The target is quinol monooxygenase from Larsenimonas.

Target sequence: MSITVIATIEAEEAHEKTVEKALRDVVSPSRDDAGCEMYVLSRDEDNSSLFVMLERWKDRSALKAHEQTPHYKTLMSTLKGKLVSVDIQVLDVLI

Starting binder sequence: SENVERRFIPFFGDNFVVFRVVGGKLEVYLEIEKDLEELRKRMKKLLEGKNYESFKKRVKRSLGLSDEELEEALEQLKKLFEEVEEEAEEEQ

Predicted starting complex, target first:
């Protein structure tokens, strides 16, 4: 069953440019990961430190494999110490 | 479908706390511990500061919690903080 992932990422103000670059850099290789159906980075219109990654995966296994890739691990390493918070929702696709 | 998962992960420097709901089960735990005094200071600032009400609203919304489930999550967070304070005192 396809799943939707909504990751809301709030950067510390001092690090927003670094966080944005790291998020931008992960998009292209993530779109190439097996089972990736959508991987779209957005930023809040009013809060420049608030980002949303909207993802769709073939199944939960594809998502788990994505989390083990070098580009995902590089993202996590770069974001360390630079975030206020992360929200993650993993949802079933109904339609 | 029954495996819907929600996580909210506040960061306290290099440390973070995970609030997680999977299959209706709520868990609150410390994922990484790396500068215990920094963790203690930031958690204290949150729990005693002006941003605590906003933080509670984010936890509730992010995890889809009832008022009762939110209180349980916050009690688990406070318990984690007590453990952090005890450990920090031992290192001093």
């Amino acid at each position: 069953m396809s799943i939707t992932v909504i990751a809301t990422i709030e950067a510390e103000e001092a690090h927003e440019k670094t966080v944005e670059k790291a998020l931008r850099d992960v998009v292209s290789p993530s779109r190439d990961d097996a089972g990736c159906e959508m991987y779209v980075l957005s930023r809040d219109e009013d809060n420049s430190s608030l980002f949303v990654m909207l993802e769709r995966w073939k199944d939960r296994s594809a998502l788990k494999a994505h989390e083990q890739t070098p580009h995902y691990k590089t993202l996590m390493s770069t974001l360390k110490g630079k975030l206020v918070s992360v929200d993650i929702q993993v949802l079933d696709v109904l339609i | 479908s029954e495996n819907v998962e929600r996580r909210f992960i506040p960061f306290f420097g290099d440390n973070f706390v995970v609030f997680r709901v999977v299959g209706g089960k709520l868990e609150v735990y410390l994922e990484i511990e790396k500068d215990l005094e920094e963790l203690r200071k930031r958690m204290k600032k949150l729990l005693e500061g002006k941003n605590y009400e906003s933080f509670k609203k984010r936890v509730k919304r992010s995890l889809g919690l009832s008022d009762e489930e939110l209180e349980e999550a916050l009690e688990q967070l406070k318990k984690l903080f007590e453990e952090v304070e005890e450990e920090a005192e031992e290192e001093q």

Every structure and every change in binding described here is a model's prediction, and none was measured in the lab.

## Step 1: L74I

Leu74, in the binder's third helix, has no lasting contact with the target. Does swapping it for its isomer, L74I, matter?

It does: the variant is less likely to bind, by the model, and the starting design remains the baseline. The model cannot place it confidently on the target. Contacts offer no explanation, though isoleucine branches close to the backbone and may suit the helix less well.

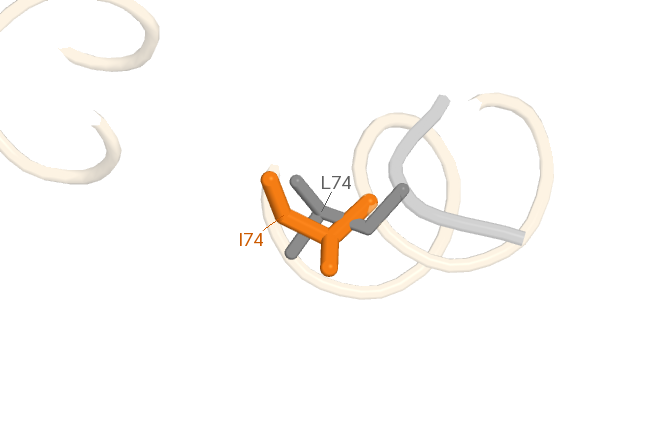
L74I, with no target residue near enough to draw; close-ups show the old side chain in gray, the new in orange and target residues in blue. Each close-up shows one of several predicted models, with close polar atoms joined by dashes; the text follows the consensus of the predictions, so the two can differ.

## Step 2: F11Y and N15S

Phe11, on the binder's first strand, lies against the target's Leu83, Val84, Ser85 and Val86 and pairs backbones with Val84. Asn15, on the binder's second strand, makes no regular contact. What do F11Y and N15S do together?

They give what is expected to be a stronger binder, which becomes the baseline. Tyr11 keeps the old contacts except Val86, and Ser15 stays clear of the target. A more polar ring may suit this edge of the interface, but neither swap can be credited alone.

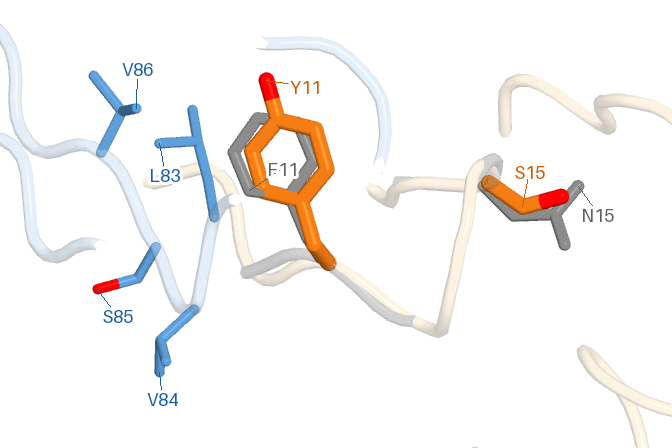
F11Y and N15S, with the target's Leu83, Val84, Ser85 and Val86.

## Step 3: S62Q

From the binder's second helix, Ser62 hydrogen-bonds to the target's Asp87. Can a longer polar side chain, S62Q, do the same job?

By the model, this variant is less likely to bind, so serine stays. Gln62 rests against Asp87 without the hydrogen bond, probably because it is too long for a gap that a small hydroxyl fits.

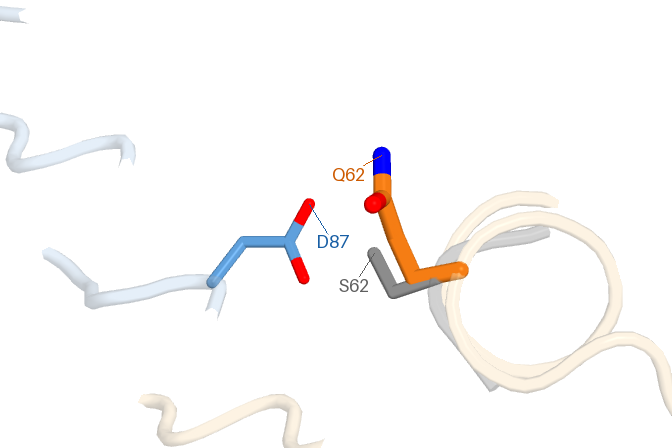
S62Q beside the target's Asp87.

## Step 4: D14N

The binder's loop residue Asp14 just grazes the target's Lys80 and Gly81. What happens when D14N removes its charge?

Very little: the variant is about as likely to bind, by the model, and the baseline stands. Asn14 gains a hydrogen bond to the backbone of Gly81, which may merely offset a lost attraction to Lys80.

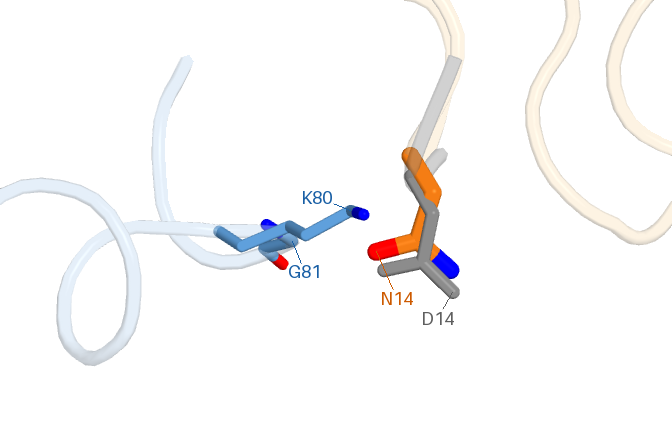
D14N near the target's Lys80 and Gly81.

## Step 5: R6Y

Arg6, on the binder's first strand, leans against the target's Gln89 and hydrogen-bonds to it. Tyrosine can also donate a hydrogen bond, so how does R6Y fare?

A much weaker binder is expected, and the swap is dropped. No reliable placement emerges. Plausibly a rigid ring cannot follow the path that flexible arginine takes to Gln89.

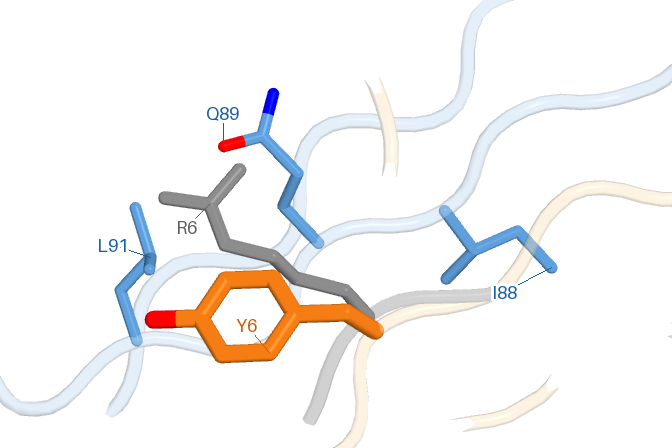
R6Y laid onto the earlier design's pose, with the target's Ile88, Gln89 and Leu91.

## Step 6: R7V and F8E

Next along that strand, the binder's Arg7 forms a salt bridge with the target's Glu67 and meets Ile88 through both packing and backbone hydrogen bonding. The binder's Phe8 sits against the target's Ser85. How does the strand take R7V with F8E?

The pair is far less likely to bind, by the model, and is discarded. Its position on the target is uncertain. Valine cannot make the salt bridge, and glutamate would bring negative charge near the target's Asp87; either could be responsible.

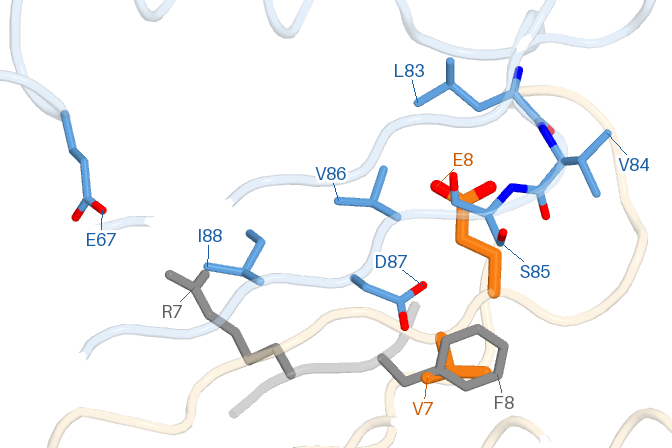
R7V and F8E laid onto the earlier design's pose, with the target's Glu67 and Leu83 through Ile88.

## Step 7: F8E and R42L

The binder's Phe8 still lies against the target's Ser85, while Arg42, in the binder's first helix, forms a salt bridge with the target's Glu12. What if F8E comes with R42L?

This is expected to be a much weaker binder, leaving the baseline unchanged. The model again finds no convincing arrangement. Suspicion falls on F8E, common to both pairs, but leucine also removes a charge partner for Glu12, so the cause stays open.

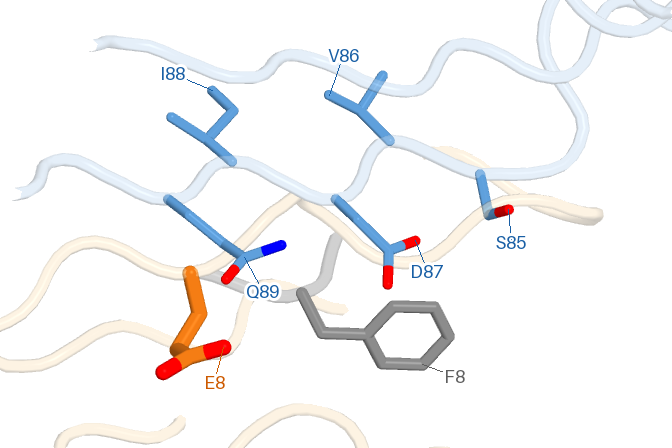
F8E laid onto the earlier design's pose, with the target's Ser85 through Gln89.

## Step 8: N3D and I9L

The backbone of the binder's Asn3, in the opening loop, hydrogen-bonds to the target's Arg60. Ile9, on the binder's first strand, nestles against the target's Val86 and pairs with its backbone. Do N3D and I9L, both modest swaps, register?

They do, giving a design expected to be a weaker binder, and neither is kept. Asp3 has no stable contact, and Leu9 holds the backbone pairing but loses the packing. Either loss could matter; isoleucine's branched shape generally suits strands.

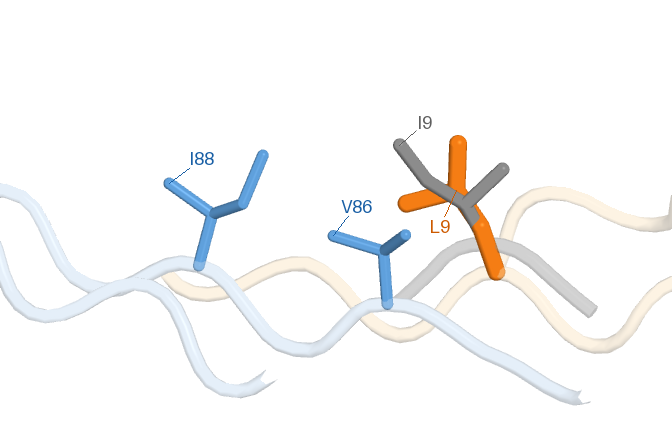
I9L with the target's Val86 and Ile88.

## Step 9: N3Y

The binder's Asn3 reaches the target's Arg60 through its backbone. Does the side chain matter, then, if N3Y makes it a ring?

Apparently so: the variant is less likely to bind, by the model, and is set aside. Tyr3 only brushes the target's Val90, and the binder's Glu5 loses its salt bridge to Arg60. Since neither replacement retains the Arg60 hydrogen bond, asparagine may help shape this loop.

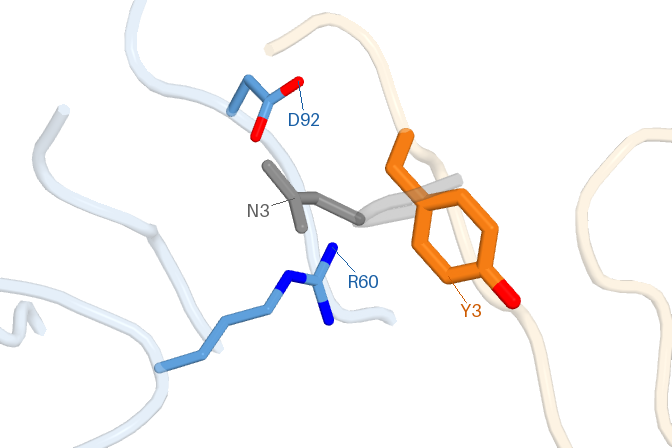
N3Y with the target's Arg60 and Asp92.

## Step 10: G13R

Gly13, in the loop between the binder's first two strands, has no consistent contact with the target. What comes of adding a long, charged side chain with G13R?

The result is expected to be a far weaker binder, and glycine stays. The model cannot settle on a complex. Glycine allows backbone angles that other residues resist, and this turn may need them.

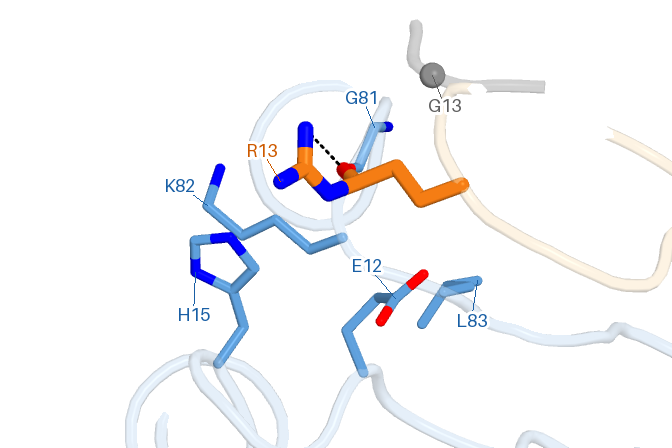
G13R with the target's Glu12, His15, Gly81, Lys82 and Leu83.

## Step 11: D14E

The binder's Asp14 has only glancing contact with the target's Lys80 and Gly81. What if D14E keeps the charge and adds one carbon?

The variant is more likely to bind, by the model, and becomes the baseline. Glu14 now lies against both residues. As the similarly short asparagine made little difference, reach seems the likely advantage, perhaps helped by negative charge near lysine.

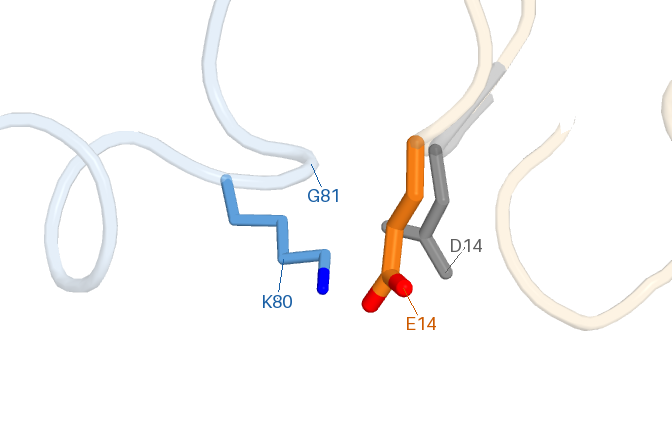
D14E with the target's Lys80 and Gly81.

## Step 12: R58H

Arg58, in the binder's second helix, hydrogen-bonds to the target's Ser85 and forms a salt bridge with Asp87. What follows when R58H puts a short, usually neutral ring there?

A much stronger binder is expected, and it takes over as the baseline. His58 gives up the Ser85 bond and the salt bridge, but sits against Asp87 and hydrogen-bonds to it. A compact, less flexible donor may fit this spot better than a long charged one.

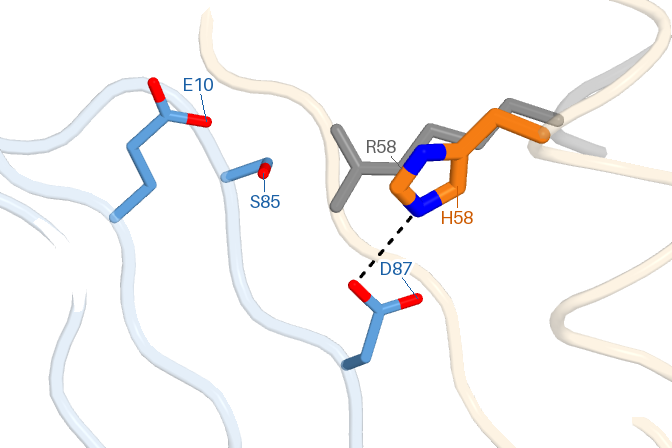
R58H with the target's Glu10, Ser85 and Asp87.

## Step 13: G13H

In this baseline, the binder's Gly13 skims the target's Gly81. Histidine is shorter than arginine and mostly uncharged, so how does G13H do?

By the model it is far less likely to bind, and the baseline holds. No trustworthy placement appears. The similar outcome for unlike side chains suggests that the turn needs glycine's flexibility or lacks room for bulk.

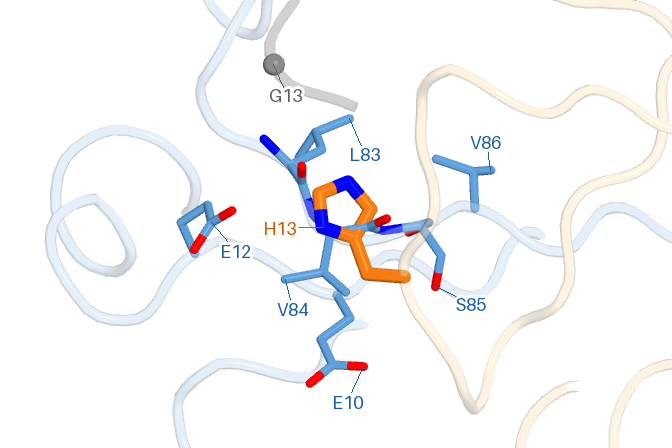
G13H laid onto the earlier design's pose, with the target's Glu10, Glu12 and Leu83 through Val86.

## Step 14: R7F and F8I

The binder's Arg7 lies along the target's Ile88 and pairs with its backbone, while Phe8 covers the target's Ser85 and Asp87. What about two hydrophobic strand formers, R7F and F8I?

Together they are expected to make a much weaker binder and are not carried forward. The binding arrangement becomes uncertain. No charge is added here, so the loss of arginine's reach or phenylalanine's flat face may be enough, though the swaps cannot be separated.

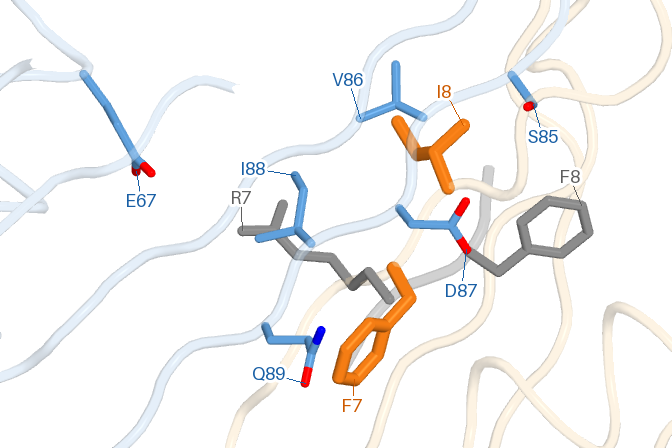
R7F and F8I laid onto the earlier design's pose, with the target's Glu67 and Ser85 through Gln89.

## Step 15: R6Y

The binder's Arg6 still hydrogen-bonds to the target's Gln89. Does R6Y behave differently with Glu14 and His58 in the binder?

No, it is once more far less likely to bind, by the model, and arginine stays. The model is again unsure where the binder sits. The repeat suggests a local mismatch that gains elsewhere cannot cover.

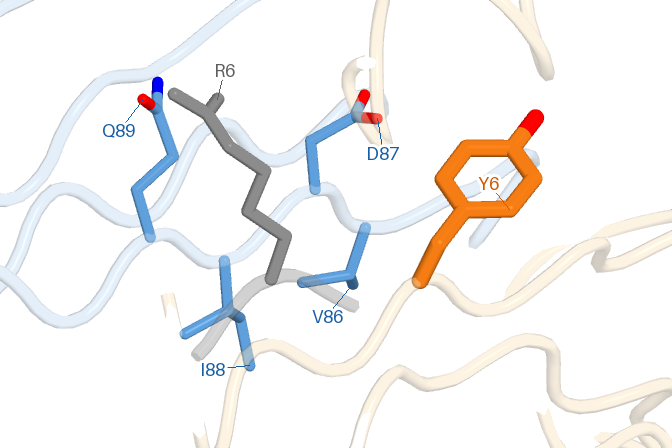
R6Y laid onto the earlier design's pose, with the target's Val86 through Gln89.

## Step 16: S1T

At the binder's tip, Ser1 hydrogen-bonds to the target's Asp92. What does the extra methyl group of S1T change?

The variant is expected to be about as strong a binder, so the baseline is retained. Thr1 makes only faint contact with Asp92. A hydrogen bond at a mobile chain end probably contributes little.

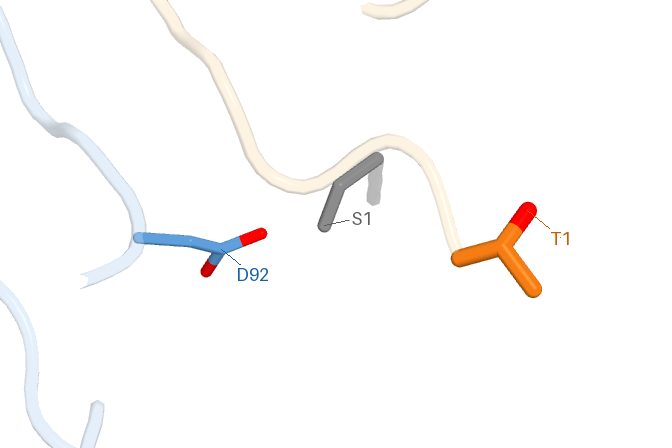
S1T beside the target's Asp92.

## Step 17: P10E

Pro10, within the binder's first strand, lightly touches the target's Val84 and Ser85. Proline is unusual in strands, so what does P10E do?

It yields what is expected to be a far weaker binder, and proline is kept. Glu10 touches the same residues just as lightly, while the binder's Arg6 and Tyr11 gain packing with the target's Gln89 and Val86, respectively. These contacts do not explain the drop; proline may hold the strand in a useful shape.

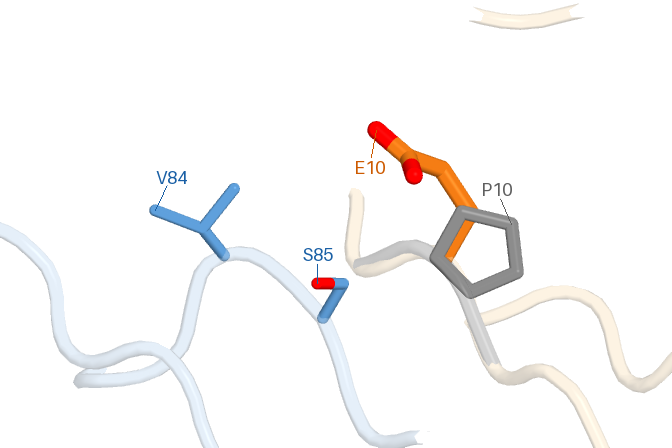
P10E with the target's Val84 and Ser85.

## Step 18: V4Y

Val4, in the binder's opening loop, only brushes the target's Val90, Leu91 and Asp92. How does a larger side chain, V4Y, fare there?

The design is much less likely to bind, by the model, and is passed over. Tyr4 does settle against Leu91, so the added contact cannot explain the result. Its bulk may disturb the start of the binder's strand.

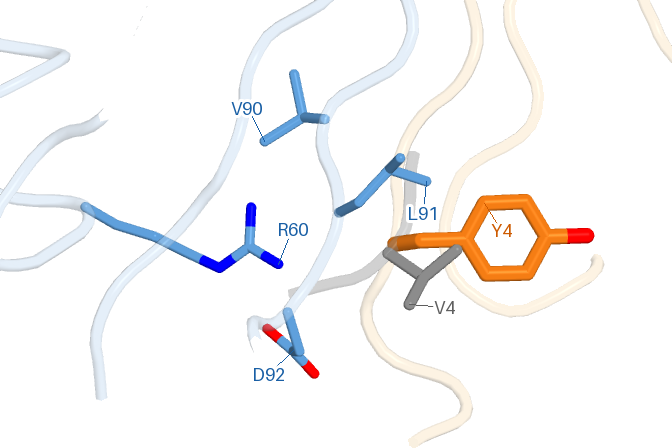
V4Y with the target's Arg60, Val90, Leu91 and Asp92.

## Step 19: Y11H

The binder's Tyr11 rests on the target's Leu83, Val84 and Ser85 and pairs backbones with Val84. What does a smaller ring, Y11H, bring?

It is expected to be a stronger binder and becomes the baseline. His11 keeps the backbone pairing, but its packing narrows to Leu83. Across phenylalanine, tyrosine and histidine, a ring with some polarity seems to matter more than broad coverage.

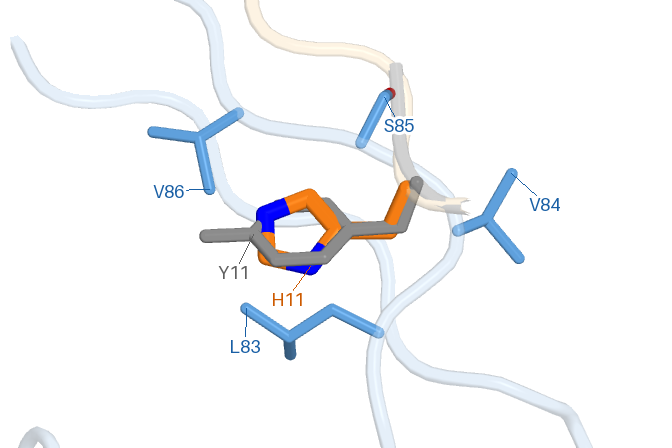
Y11H with the target's Leu83, Val84, Ser85 and Val86.

## What this target wants

The best design carries F11H, D14E, N15S and R58H. It is expected to be a much stronger binder than the starting design, and its interface is predicted with confidence.

Final binder sequence: SENVERRFIPHFGESFVVFRVVGGKLEVYLEIEKDLEELRKRMKKLLEGKNYESFKKHVKRSLGLSDEELEEALEQLKKLFEEVEEEAEEEQ

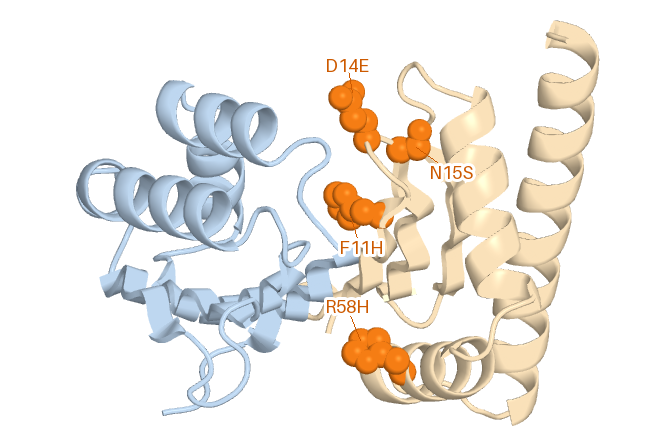
The whole final complex, with the target pale blue, the binder pale orange and side chains that differ from the start as orange spheres.

The predictions favor a binder strand running antiparallel to the target's, with the binder's Glu5, Arg7, Ile9 and His11 pairing backbones with the target's Val90, Ile88, Val86 and Val84. Along it they favor flexible Arg6, rigid Pro10 and a small polar ring at position 11. Arg7, Phe8 and Ile9 also look worth keeping, although they were only changed in paired swaps.

Around that strand, the model prefers compact hydrogen-bond donors, the binder's His58 and Ser62, at the target's Asp87, and glutamate's reach at binder position 14 beside the target's Lys80. The final complex also has salt bridges from the binder's Glu5, Glu33 and Arg42 to the target's Arg60, Lys80 and Glu12, respectively.

In the binder, the predictions argue against bulky rings at positions 3, 4 and 6, large replacements for Gly13, a longer side chain at 62, isoleucine at 74, and glutamate at 10 and probably at 8. They favor side chains that fit the local shape over those that simply add contact.